Substitutions in a minibinder against a Chloroflexota ATP-binding protein

The target was an ATP-binding protein from Chloroflexota, possibly a single domain of a larger chain.

Target sequence: MEQFEICVTSELTNLASIAEFVTQRALVAGMNEDQAFEVQMAVDEACTNAIEHAYQGRSDGNVWICCYIEGDDFVVRVTDEGQPFDPSIISSPDTKAPLEEREIGGLGLFFMQKLMDSVVFLPGRNRGNQVIMRKSRRTAV

Its site spanned several helices and nearby loops. It included nonpolar side chains such as L15, F37, M41, L99, I104, L107, F110 and F111, together with the acidic E20, D34, E38, D44 and E45 and the basic R102 and K114. The binder had 65 residues and met this surface with two helices.

Starting binder sequence: SEEERKEVERQIAIWLDTSRRMIEYARRWLEEGPDDEELEIFAAYAIYKAEQVLERIELLLEKNQ

The predicted pose of the binder on its target:
Amino acid sequence: MEQFEICVTSELTNLASIAEFVTQRALVAGMNEDQAFEVQMAVDEACTNAIEHAYQGRSDGNVWICCYIEGDDFVVRVTDEGQPFDPSIISSPDTKAPLEEREIGGLGLFFMQKLMDSVVFLPGRNRGNQVIMRKSRRTAV
Amino acid sequence: SEEERKEVERQIAIWLDTSRRMIEYARRWLEEGPDDEELEIFAAYAIYKAEQVLERIELLLEKNQ
């Protein structure tokens, strides 16, 4: 299984390299422009979660983004080595409340789940977190 | 340096394009999707995300003054 990976530090200004990387990998995997952009948006959200929650705003942590193909799926794994965090802090089960009444930052998991076919969050036991996201690269044709 | 300036310009172009596409994505969902509260919330979050992406341009400009 061929894998492609980059590593950046946990600075928000470094997310441009991630955007370029995942977009290019998705297009090479046969996704169309809209699918590749959906992947970019979901990965961007996962990476900002790592910066904000795993590293608590520190800019000297590492974030790895790994892309590969598994069957019909384009898979992206986002890995950090920060503090394990409970995914409930980026999850709101109540998507029915108006946005003015909800803390919008807690809708990140909902956002990723609308963009991707699967989102799995795996906090480490003592250190680090992983987010594994899958999106089908097959077109209906 | 020239290298630093080119890198900043590349990142600004990426974030302008990203924010514009996020807004367009949200607009398409609101116009073409079913009238559904979840789609409205999703579209609003996409706009919120676009605003956050634009703030990265401000950070880049401040960092490279």
């Amino acid at each position: 299984m061929e894998q492609f990976e980059i590593c950046v530090t946990s600075e928000l200004t470094n997310l441009a390299s991630i955007a370029e990387f995942v977009t290019q990998r998705a297009l090479v995997a046969g996704m169309n422009e809209d699918q590749a952009f959906e992947v970019q948006m979901a990965v961007d959200e996962a990476c900002t979660n790592a910066i904000e929650h795993a590293y608590q705003g520190r800019s000297d942590g590492n974030v790895w983004i790994c892309c590969y193909i598994e069957g019909d799926d384009f898979v992206v794994r986002v890995t950090d080595e920060g503090q394990p965090f409970d995914p409930s802090i980026i999850s709101s089960p109540d998507t029915k409340a108006p946005l003015e009444e909800r803390e919008i930052g807690g809708l990140g998991l909902f956002f990723m789940q609308k963009l991707m076919d699967s989102v799995v969050f795996l906090p480490g036991r003592n250190r680090g977190n992983q987010v594994i996201m899958r999106k089908s690269r097959r077109t209906a044709v | 340096s020239e290298e630093e300036r080119k890198e900043v310009e590349r990142q600004i172009a990426i974030w302008l394009d990203t924010s514009r596409r996020m807004i367009e994505y949200a607009r398409r969902w609101l116009e073409e999707g079913p009238d559904d509260e979840e789609l409205e919330i999703f579209a609003a979050y996409a706009i919120y995300k676009a605003e956050q992406v634009l703030e990265r341009i401000e950070l880049l400009l401040e960092k490279n003054q």

All structures and outcomes came from prediction, and no binding was measured. Each round made substitutions in the baseline, the best binder up to that point, and was compared with it.

Round 1. The substitutions E38->Y and R56->K, both in helix 2, were predicted to diminish binding greatly. Y38 reached target P93 and T95 and still lay against F110, but gave up the glutamate's salt bridge to K114. K56 kept the arginine's contacts with target L15 and D44. Lost charge pairing or poorer lysine geometry may have contributed, but the effects could not be separated.

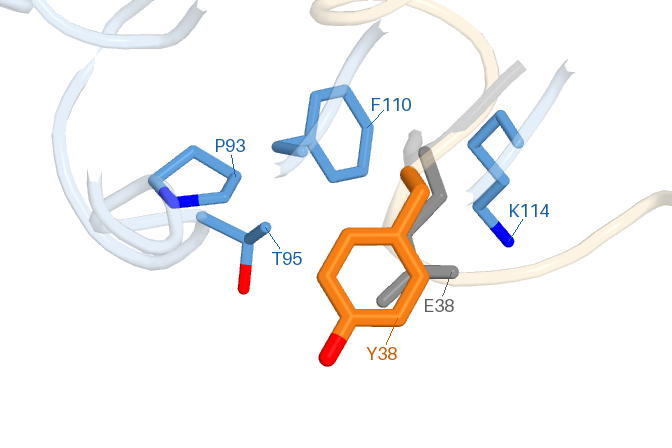
Binder E38->Y near target P93, T95, F110 and K114, with the old side chain gray, the new one orange and target residues blue. Only one of the repeated predictions is pictured each time, with dashes for its possible hydrogen bonds; a bond that most other predictions lack is treated as absent in the text.

Round 2. T18->I with R21->F, both in helix 1, scored far below the baseline. T18 had hydrogen-bonded to target Q40, and R21 to the backbone of target E33. Their nonpolar replacements touched those residues but could not form the bonds, and I18 also left target F37. This part of the site may therefore favor some polar character.

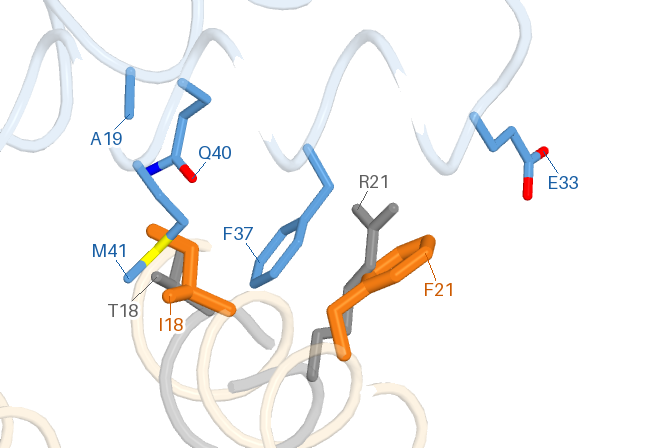
Binder T18->I and R21->F near target E33, F37 and Q40.

Round 3. R21->K and K63->Q left the prediction about level. Lysine kept the packing against target F37 but lost the hydrogen bond to E33, suggesting that this bond alone mattered little. Binder position 63 only grazed target T13 in either form.

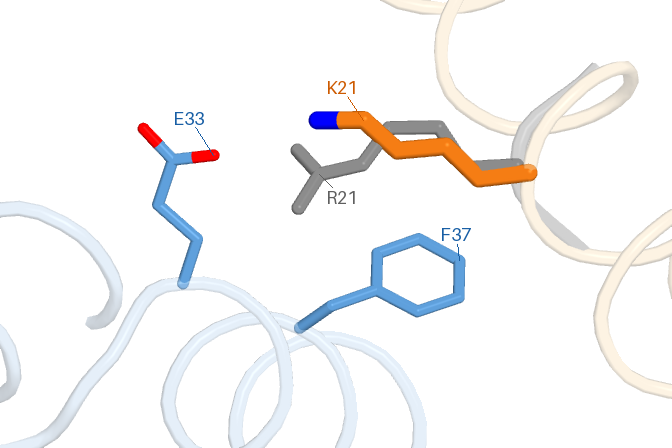
Binder R21->K near target E33 and F37.

Round 4. I14->Y together with A44->W was expected to hurt binding. Y14 retained the contacts with target A16 and E20, added A19 and hydrogen-bonded to Q40. A44 had rested on target L99, whereas W44 only brushed I104. The bulky tryptophan may have fitted poorly beside these loop-rich surroundings, although it was not tested alone.

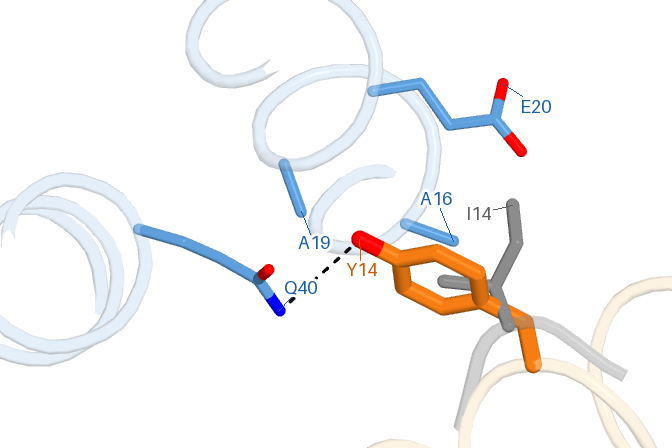
Binder I14->Y near target A16, A19, E20 and Q40.

Round 5. F42->V and L59->T were predicted to strengthen binding, and this design became the baseline. Valine in helix 2 kept the phenylalanine's contacts with target F110 and K114 but not those with F111 and L115. Binder position 59 had no lasting target contact before or after. A smaller residue at 42 may have let the helix settle more comfortably, but the contacts did not explain the gain.

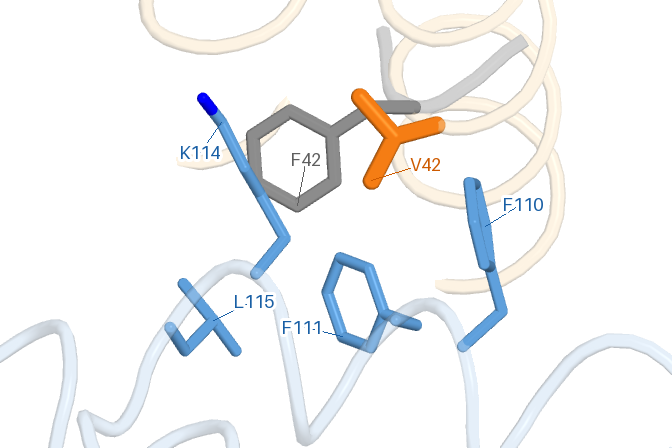
Binder F42->V near target F110, F111, K114 and L115.

Round 6. A44->V with V53->A scored above the baseline and was carried forward. V44 kept the contact with target L99 and extended to I104, while binder K49 gained packing against target F111. Neither residue at binder position 53 engaged the target. A modest increase in nonpolar bulk at 44 was a plausible, though unisolated, source of the gain.

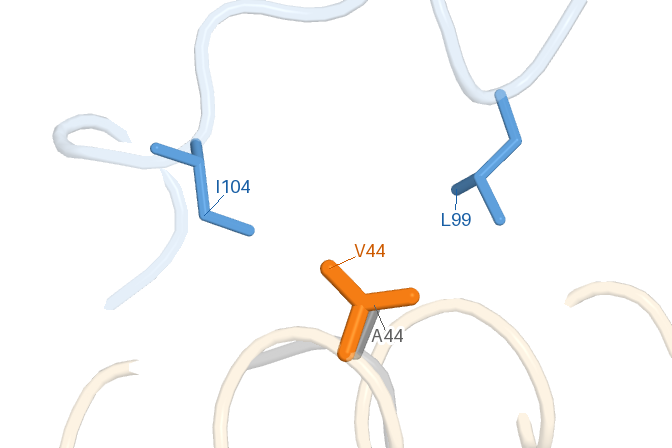
Binder A44->V near target L99 and I104.

Round 7. The pair R21->K and A46->L was computed to be unfavorable. K21 stayed on target F37 but lost the arginine's links to E33 and D34. L46 pressed against target M41 and F111, where alanine had hardly reached, while binder T18 lost M41 and binder M22 lost F111. Since K21 had been tolerated in round 3, crowding by leucine was the likelier cause.

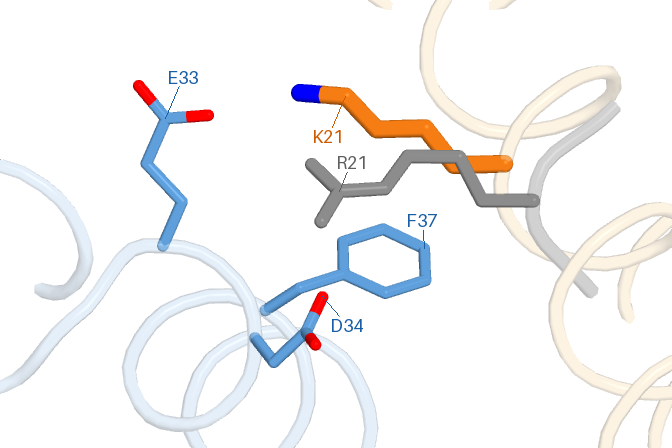
Binder R21->K near target E33, D34 and F37.

Round 8. Predicted binding was essentially unchanged by W15->F and R21->K. Phenylalanine preserved the tryptophan's packing against target L15 and A16 and added T13, so a smaller aromatic ring appeared sufficient. K21 again gave up the polar contacts with target E33 and D34, and binder R28 formed a salt bridge to D34.

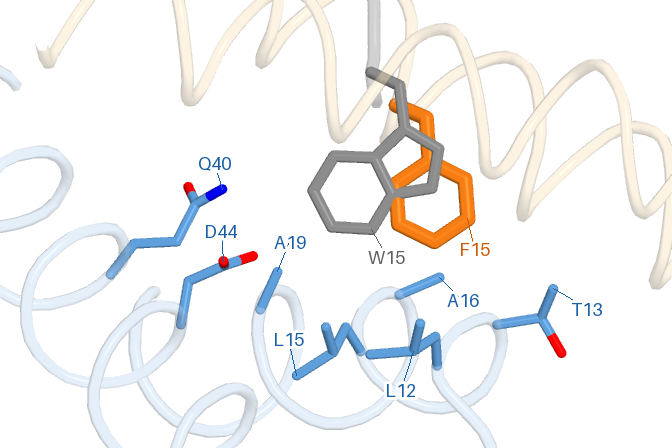
Binder W15->F near target T13, L15, A16 and A19.

Round 9. E38->D and I41->L scored on a par with the baseline. The shorter acid still touched target F110. I41 had contacted target R102, L107 and F110, and leucine kept only L107, which suggested that the exact shape at binder position 41 was not critical.

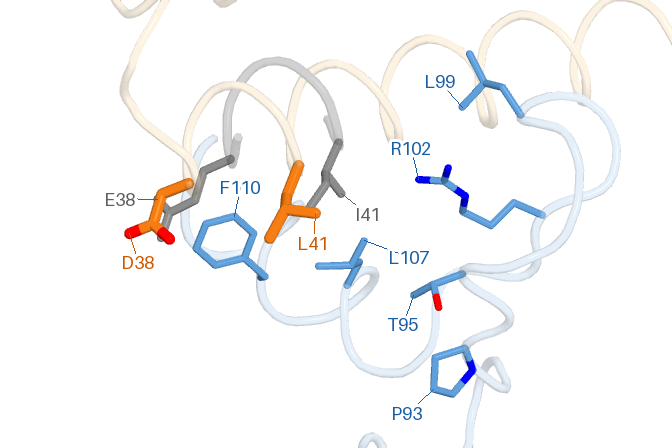
Binder E38->D and I41->L near target R102, L107 and F110.

Round 10. R10->K with R21->K was expected to neither help nor hurt. K10 formed a salt bridge with target E20, which the arginine had scarcely approached, and K21 retained only its packing on target F37. The new charge pair may have been too exposed to add much, or was offset by the losses at 21.

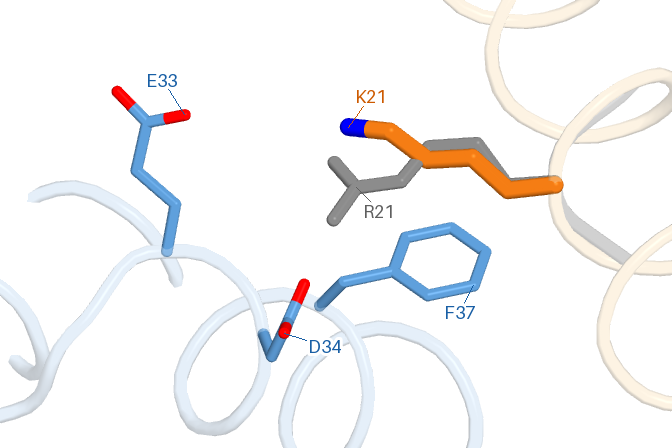
Binder R21->K near target E33, D34 and F37.

Round 11. Y25->Q and I41->N were computed to be roughly neutral. Y25 had packed against target F37 and E38 and hydrogen-bonded to E38 and the D34 backbone, whereas glutamine made only glancing contact with E38. N41 kept target L107 and traded R102 and F110 for T95. The contacts did not explain why these losses cost so little.

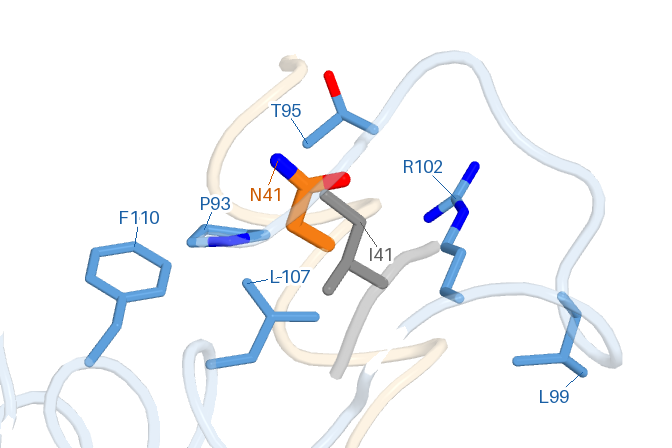
Binder I41->N near target T95, R102, L107 and F110.

Round 12. M22->W combined with K49->L was predicted to weaken binding sharply. K49 in helix 2 had laid its aliphatic stem on target M41 and F111 and formed salt bridges with D44 and E45; leucine kept only F111. W22 in helix 1 held target F37 and M41 but lost F111. Leaving the acidic patch without its lysine partner probably hurt, and the large ring may have added to the cost.

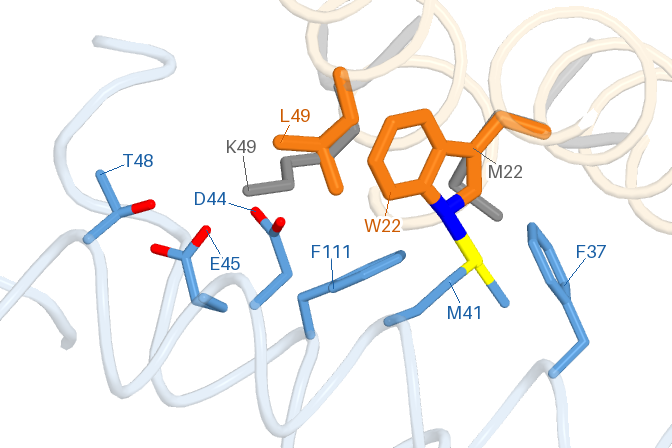
Binder M22->W and K49->L near target F37, M41, D44, E45 and F111.

Round 13. A46->L with Q52->V scored below the baseline. Valine removed only a marginal contact with target D44. L46 again lay against target M41 and F111, and binder T18 and M22 lost the same contacts as in round 7. The repeated pattern suggested that leucine displaced useful packing by helix 1.

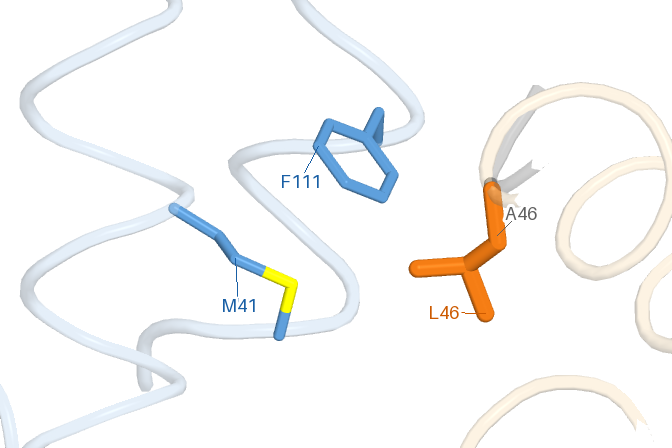
Binder A46->L near target M41 and F111.

Round 14. W15->V and R56->L were computed to be highly unfavorable. Valine was too short to replace the ring on target L15 and only skimmed A16. L56 found target L12 and T13 but could not maintain the salt bridge to D44. The new nonpolar contacts apparently did not compensate for the lost ring and charge.

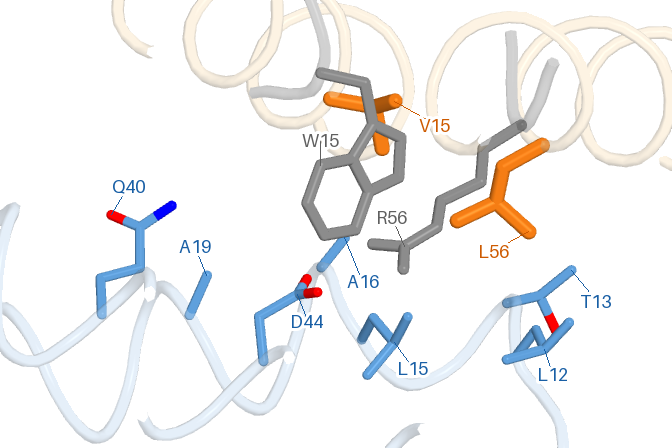
Binder W15->V and R56->L near target L12, T13, L15, A16 and D44.

Round 15. I14->W and V42->I made no appreciable difference to predicted binding. W14 kept target E20, left A16 and spread over A19, T23 and Q40. I42 touched target F110 and K114, as valine had. Position 14 thus seemed to have room for a large ring, pointing further to W44 as the liability in round 4.

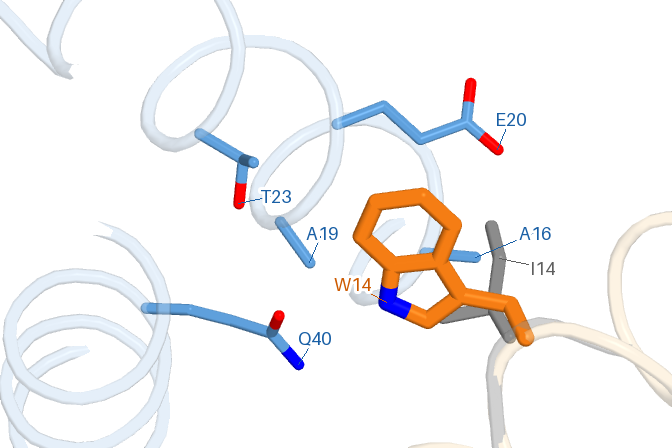
Binder I14->W near target A16, A19, E20, T23 and Q40.

Round 16. W15->D with V44->A was predicted to diminish binding. Aspartate lost target L15 and nearly all contact with A16, placing a charge where a ring had covered nonpolar surface. The return to alanine at binder position 44 removed the packing on target L99 and I104. Either loss could have accounted for the decline.

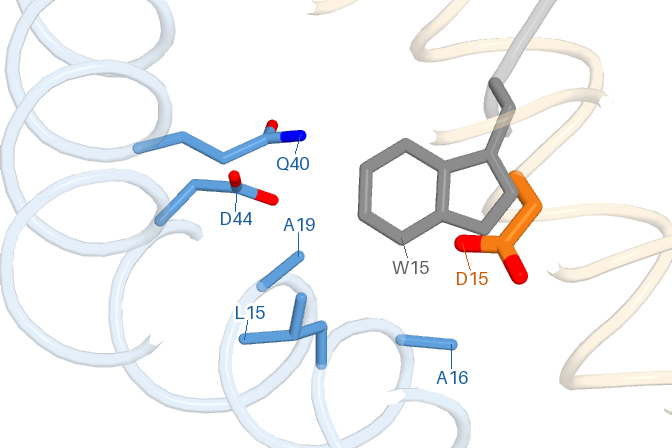
Binder W15->D near target L15, A16 and A19.

Round 17. R10->H and E38->D scored about the same as the baseline. Histidine packed against target E20 and hydrogen-bonded to it, and D38 kept the contact with target F110. As in round 10, closer engagement of E20 brought no evident benefit.

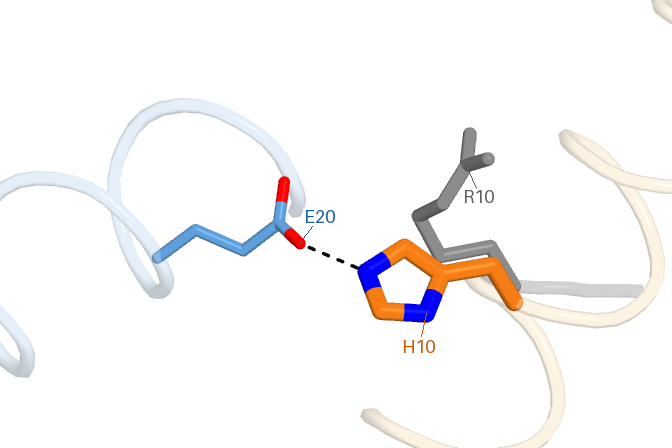
Binder R10->H near target E20.

Round 18. R28->Q and K49->P were expected to hurt binding severely. Binder position 28 held no consistent target contact in either form. P49 kept target F111 but lost M41 and the salt bridges to D44 and E45, and binder W29 came away from target F111 and L115. The missing charge, as in round 12, was a likely cause, and proline may also have distorted helix 2.

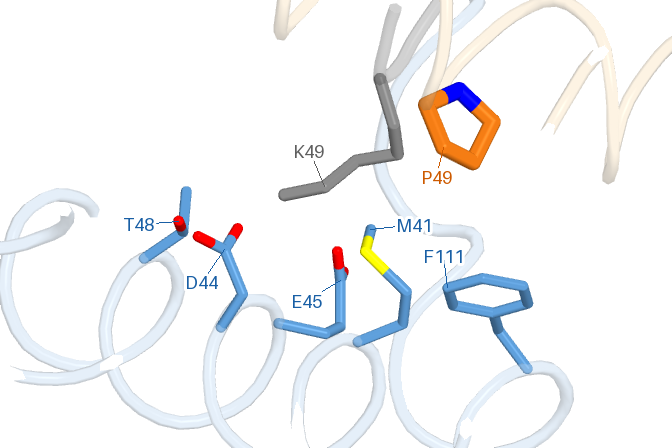
Binder K49->P near target M41, D44, E45 and F111.

Round 19. I41->V with R56->N was predicted to weaken binding greatly. V41 retained target L107 and F110 and lost R102, while the short, neutral N56 lost the salt bridge to target D44 and found no other partner. Because position 41 had tolerated leucine and asparagine, the loss of arginine was the more probable cause.

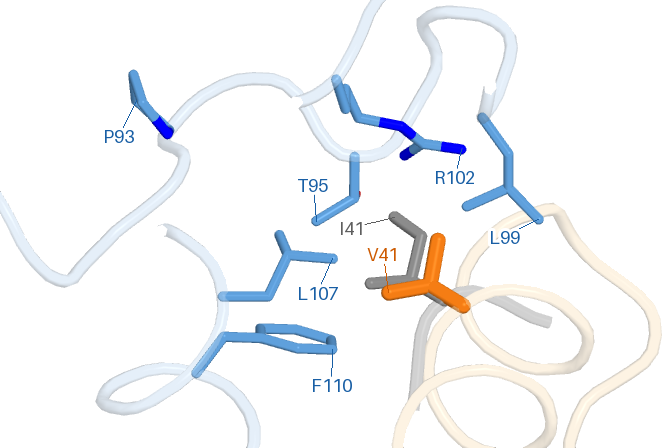
Binder I41->V near target R102, L107 and F110.

The best design was that of round 6, carrying F42->V, A44->V, V53->A and L59->T. It scored far above the starting binder, and its interface was predicted with confidence.

Final binder sequence: SEEERKEVERQIAIWLDTSRRMIEYARRWLEEGPDDEELEIVAVYAIYKAEQALERIETLLEKNQ

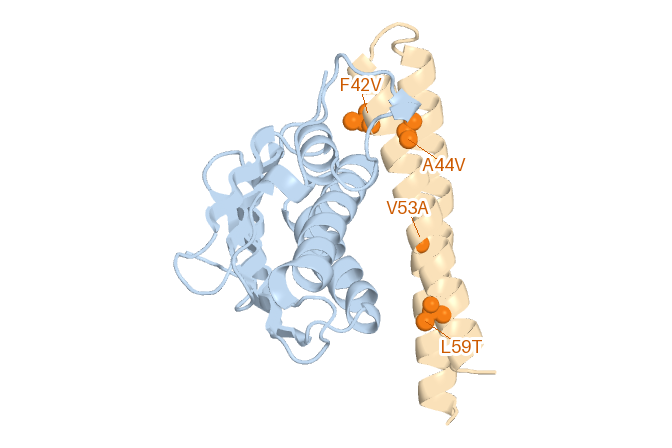
The final complex, with the target pale blue, the binder pale orange and side chains that differ from the start shown as orange spheres.

Because substitutions came in pairs, preferences at single positions remained inferences. The predictions favored long, positively charged binder residues facing the target's acidic patch: K49 against D44 and E45, and R56 against D44. Every design that replaced either scored far lower, including one with lysine at 56. They also favored an aromatic residue at binder position 15 over target L15 and A16, valine or isoleucine at 42 against F110 and K114, and valine at 44 against L99 and I104.

Binder T18, M22, W29 and Y45 lined the remaining surface around target F37, Q40, M41 and F111, although W29 and Y45 were never varied. Binder positions 10, 14, 25 and 41 tolerated varied side chains, as 21 did lysine and 38 did aspartate, and extra contacts at 10 and 14 brought no predicted gain. The predictions argued against removing the charge at 49 or 56, losing the ring at 15, making 18 and 21 both nonpolar, and adding bulk such as tryptophan at 44 or leucine at 46.